A nanobody against Amycolatopsis SsgA

The starting design was a 124-residue nanobody, modelled with all three CDR loops against a largely helical face of the sporulation protein SsgA from Amycolatopsis. Numbering is sequential along each chain and follows no antibody scheme.

Target: MSEYVLPPSGPGGGAGYSTCSHPMDFAVLCVVNGRAEVRGHFSYDSRDPYTVRAFFAQGEDDFVEWVFGRDLLADGLLRPAGHGDIRIRPSSDDHALIVIELTSPFGTAVLAAPRQALEEFLACAAEIVPFGEEHRLLDWDSELERLLAGER

Starting design: QVQLVESGGGLVQAGGSLRLSCAASRRLSDLSIVAWFRQAPGKEREFVAKINIAISYTTYGDSVKGRFTISRDNAEYLVYLQMDSLKPEDTAVYYCAASSSSYSGDYPESFDYWGQGTQVTVSS

The binder's CDR1 hydrogen-bonded to target Asp75 and Arg79. CDR2 lay against target Leu77, Leu78 and the helix from Glu119 to Glu127, while CDR3 reached target Asp71, Asp75, Arg79, Phe131 and Arg136. Every structure and outcome here was computed, so statements about binding are predictions from a modelled interface. Each variant was compared with the reference, the best design up to that point.

Ile55Lys, in CDR2, was strongly disfavored by the calculation. The isoleucine had rested against target Glu119, Leu122 and Ala123, and with lysine the binder found no reliable pose. Despite the nearby glutamate, this spot probably needs a nonpolar side chain.

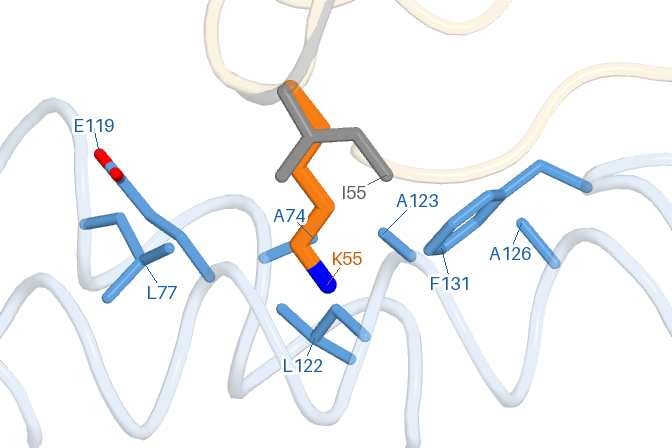
Ile55Lys laid onto the reference pose near target Glu119, Leu122 and Ala123, with the old side chain gray, the new one orange and target residues blue. Dashes in these pictures mark polar contacts in a single prediction; the text follows the consensus of the predictions, so the two can differ.

The calculation disfavored Ser104Val, in CDR3. The serine had only grazed target Phe131 and Gly132, yet the variant could not be placed with confidence. So little contact does not explain the loss, though a branched side chain might distort the loop.

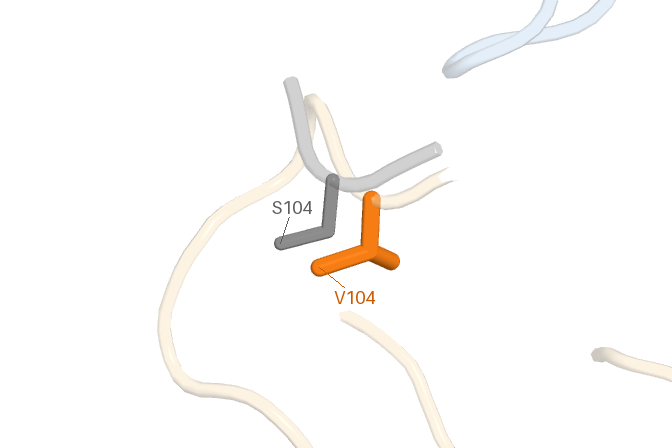
Ser104Val, with no target residue close enough to draw.

Tyr103Ser, in CDR3, was favored and became the reference. Both residues sat against target Asp71, so the contacts give no clear reason. The ring may have been more bulk than this position could comfortably hold.

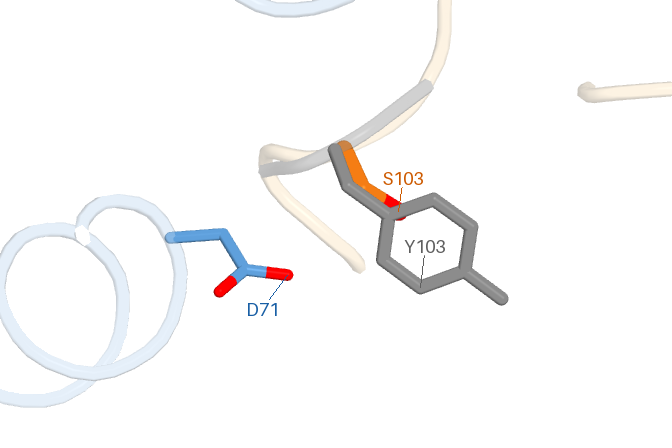
Tyr103Ser beside target Asp71.

Ser102Gly, also in CDR3, was disfavored. The serine had packed against target Asp71 and Phe131 and hydrogen-bonded to Asp75, whereas glycine only brushed them. Binder Ala54 also lost contact with target Leu77. Removing the side chain probably left this site underfilled.

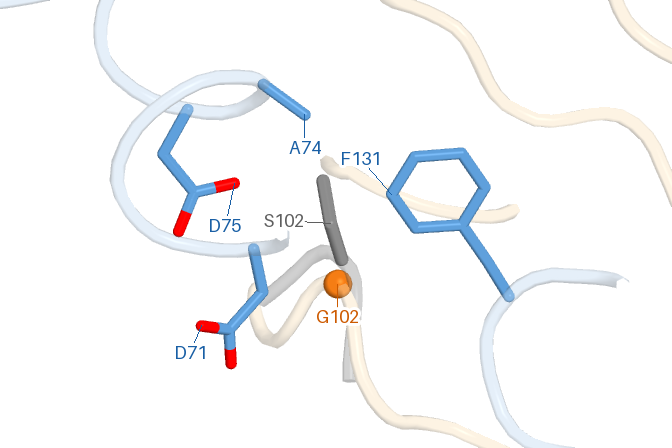
Ser102Gly with target Asp71, Ala74, Asp75 and Phe131.

Further along CDR3, Gly105Tyr was disfavored. The glycine had scarcely met target Gly132, while tyrosine lay against both Gly132 and His135. The added contact brought no benefit, perhaps because the loop relies on glycine's backbone freedom.

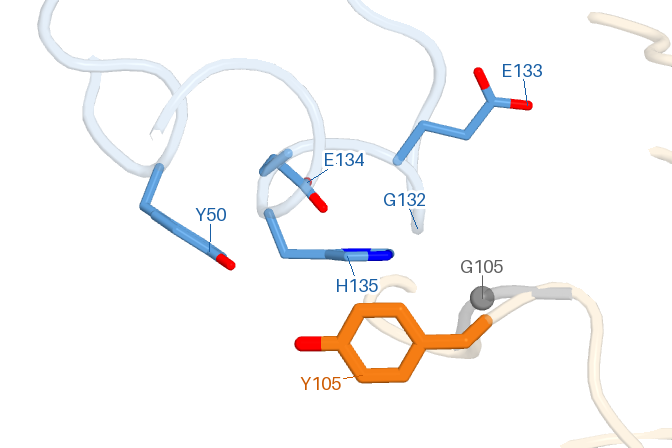
Gly105Tyr near target Gly132, Glu133 and His135.

The calculation was indifferent to Ser100Glu, in CDR3, and the reference stayed. In the reference, the serine lay at the fringe of target Asp75 and Arg79. Glutamate hydrogen-bonded to Arg79 through its backbone, but its charge formed no salt bridge.

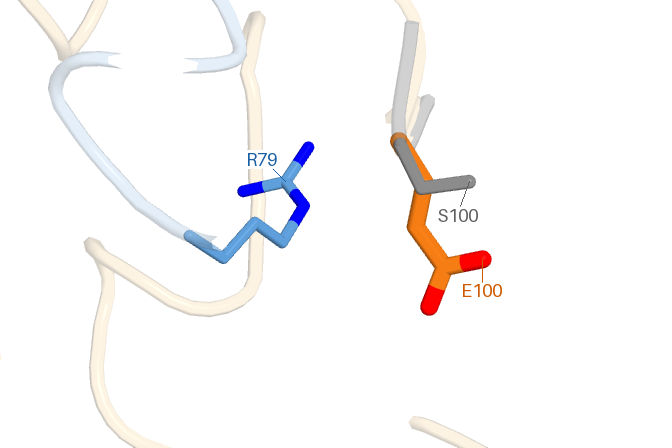
Ser100Glu beside target Arg79.

Ser110Asp and Phe111Tyr, made together in CDR3, were favored, and both were carried forward. Neither position held a steady contact with the target before or after. An indirect effect on the loop is possible, and the gain cannot be assigned to either change alone.

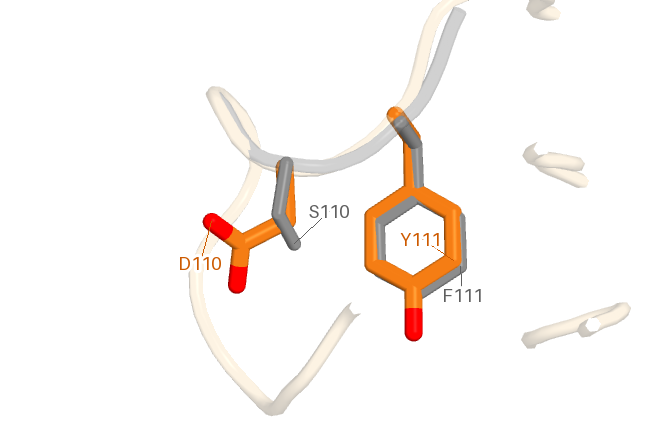
Ser110Asp and Phe111Tyr, with no target residue close enough to draw.

In CDR1, Ser32Asn was heavily disfavored. The serine had hydrogen-bonded to target Asp75 and Arg79, and the variant had no dependable pose. Asparagine can also form hydrogen bonds, so its greater size or different geometry was the likely problem.

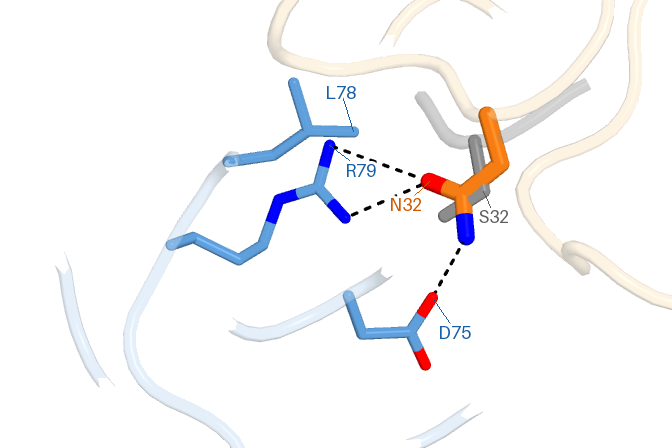
Ser32Asn with target Asp75, Leu78 and Arg79.

Thr59Phe, in CDR2, was neither favored nor disfavored and was not kept. The ring lay against target Pro130 and Glu133, which threonine had only skimmed. Extra packing at what seems to be the rim of the interface made little difference.

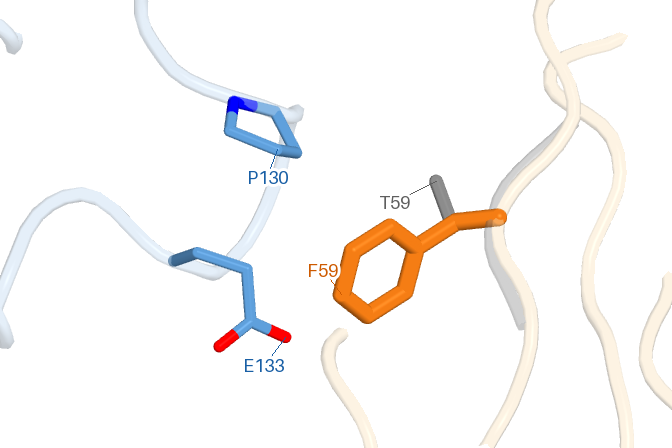
Thr59Phe beside target Pro130 and Glu133.

Ser101Asn, in CDR3, came out disfavored. The serine had lightly touched target Asp71 and Asp75, and asparagine kept only the light touch on Asp71. Neighboring binder Ser102 lost its backbone hydrogen bond to Asp75, suggesting that the larger residue nudged the loop.

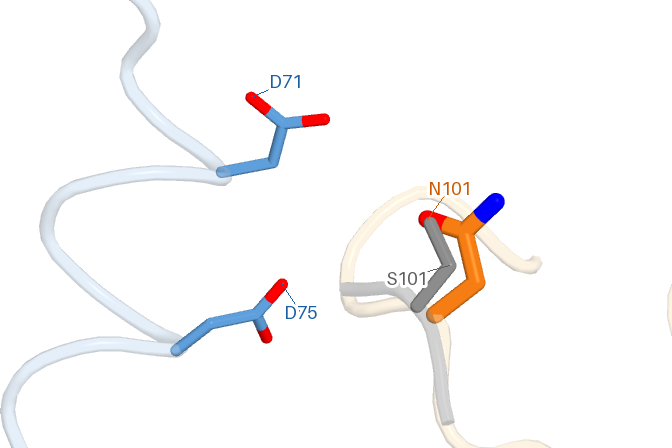
Ser101Asn with target Asp71 and Asp75.

Ser32Phe was strongly disfavored by the calculation. The ring could not reproduce the serine's hydrogen bonds to target Asp75 and Arg79, and no convincing pose emerged. Together with the asparagine result, this suggests a tight site suited to a small polar residue.

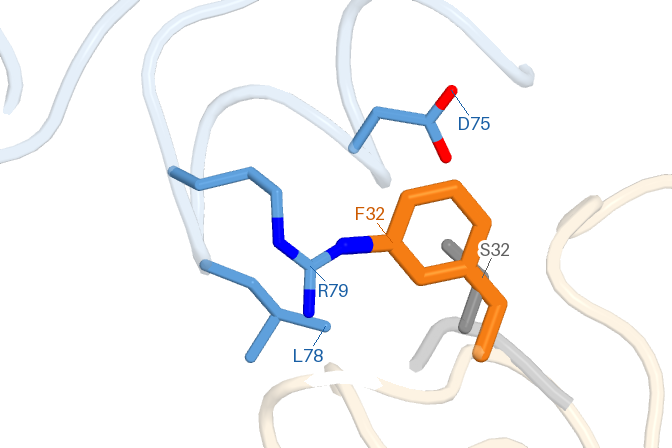
Ser32Phe with target Asp75, Leu78 and Arg79.

The calculation disfavored Ser103His. Histidine rested on target Asp71 just as serine had, leaving the contacts uninformative. Serine had now been preferred to both tyrosine and histidine, which points to small size as the useful property.

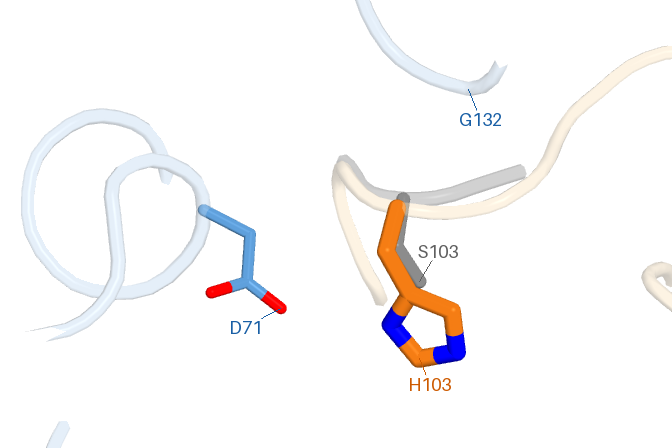
Ser103His near target Asp71 and Gly132.

Ser102Phe was strongly favored and became the reference. Phenylalanine kept the serine's packing against target Asp71 and Phe131, extended it to Ala74, Asp75 and Leu78, and made a backbone-to-backbone hydrogen bond with Gly132. The hydrogen bonds to Asp75 from this position and from binder Ser32 were lost. The order of glycine, serine and phenylalanine suggests that filling this partly nonpolar hollow mattered more than bonding to the aspartate.

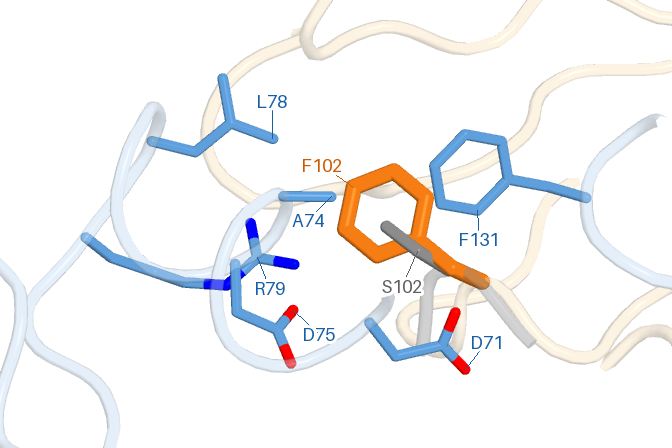
Ser102Phe among target Asp71, Ala74, Asp75, Leu78, Arg79 and Phe131.

Lys50Met, in CDR2, was disfavored by a wide margin. In the reference, the lysine hydrogen-bonded to the backbone of target Phe131 and formed a salt bridge with Glu133. Methionine, similar in shape but uncharged, can do neither. The binder adopted a different pose with Met50 against target Leu78, so the lysine's amino group probably helped set the orientation.

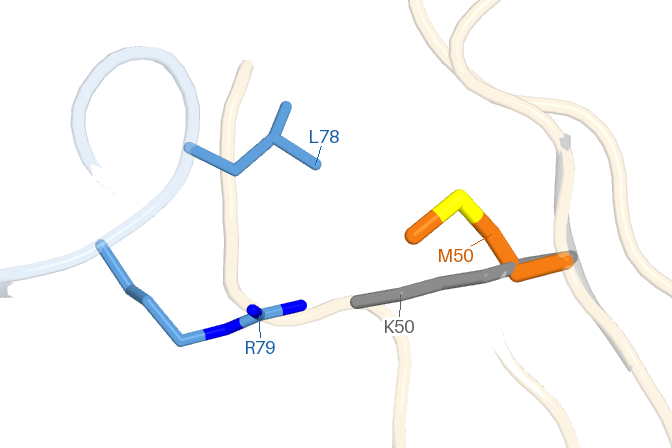
Lys50Met near target Leu78 and Arg79, with the old binder laid onto the new pose.

The calculation favored Asp106Thr, in CDR3, and it was carried forward. In the reference, the aspartate sat close to the like charge of target Glu133, without the salt bridge to Arg136 seen at the start. Threonine packed against Glu133 and hydrogen-bonded to Arg136. A neutral hydroxyl probably relieved the repulsion while still engaging the arginine.

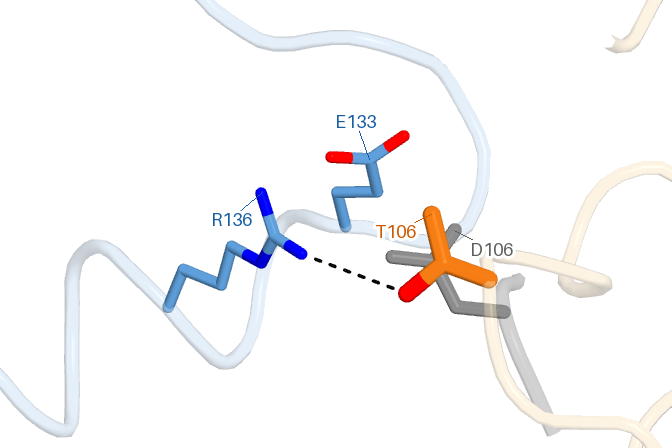
Asp106Thr with target Glu133 and Arg136.

The paired CDR2 changes Ile53Thr and Ile55Gln were strongly disfavored. Ile53 had lain against target Leu78, and Ile55 against Glu119 and Leu122, but the variant gave no trustworthy pose. Their separate effects are unknown, although both put polar groups beside leucines, and the result agrees with that for lysine at position 55.

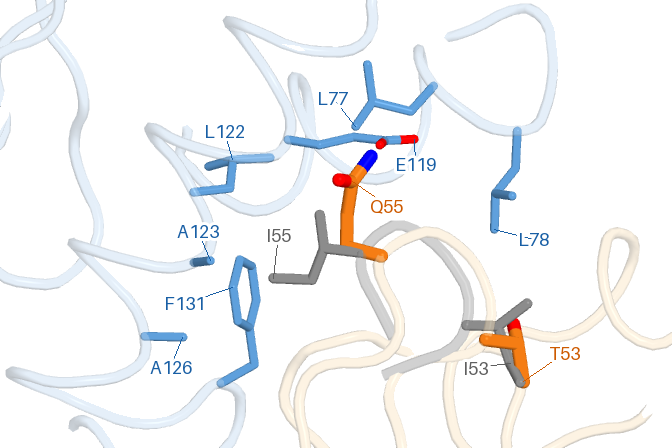
Ile53Thr and Ile55Gln laid onto the reference pose near target Leu78, Glu119 and Leu122.

Tyr57Trp with Thr59Ser, both in CDR2, drew no preference from the calculation, and neither was kept. Tryptophan retained the tyrosine's packing on target Ala123, Ala126 and Glu127 and a hydrogen bond to Glu127, and also reached Pro130. Serine lost the threonine's faint contact with Pro130 and still grazed Glu133. Either ring seems to fit, though the paired changes could have offset each other.

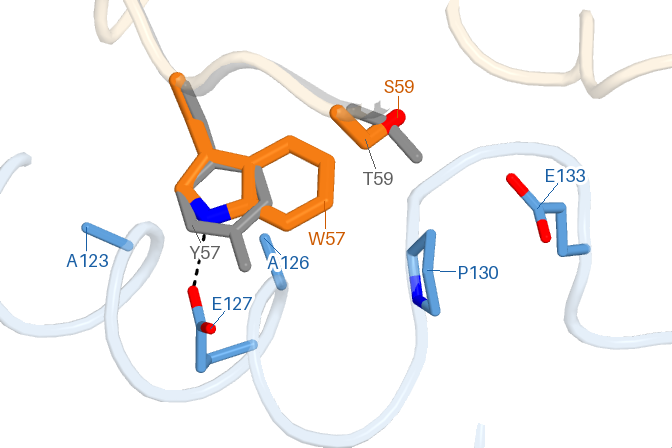
Tyr57Trp and Thr59Ser with target Ala123, Ala126, Glu127, Pro130 and Glu133.

The best design overall carried Ser102Phe, Tyr103Ser, Asp106Thr, Ser110Asp and Phe111Tyr, all in CDR3. It was strongly favored over the starting design, and its interface was predicted with confidence.

Final design: QVQLVESGGGLVQAGGSLRLSCAASRRLSDLSIVAWFRQAPGKEREFVAKINIAISYTTYGDSVKGRFTISRDNAEYLVYLQMDSLKPEDTAVYYCAASSSFSSGTYPEDYDYWGQGTQVTVSS

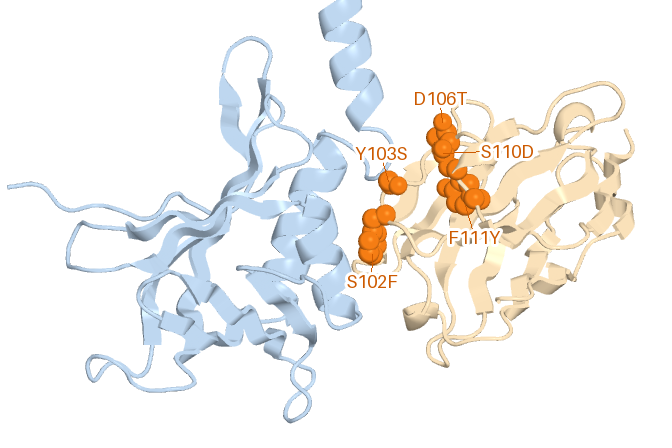
The final complex, with the target pale blue, the binder pale orange and side chains that differ from the start as orange spheres.

Against this face of SsgA, the predictions favor a large nonpolar ring at binder position 102, filling the space among target Asp71, Ala74, Asp75, Leu78 and Phe131. Beside it they favor nonpolar residues at binder positions 53 to 55, covering target Leu77, Leu78 and Leu122, and an aromatic at 57 that can hydrogen-bond to target Glu127. The preferred polar anchors are binder Ser32 and the CDR1 backbone at target Arg79, binder Lys50 at target Phe131 and Glu133, and a neutral hydroxyl at binder position 106 for target Arg136.

The predictions argue against enlarging binder positions 32, 101, 103, 104 and 105, making the CDR2 isoleucines polar, removing the charge at 50, or leaving an acid at 106 beside target Glu133. Added contact at binder positions 59 and 100 brought no predicted gain.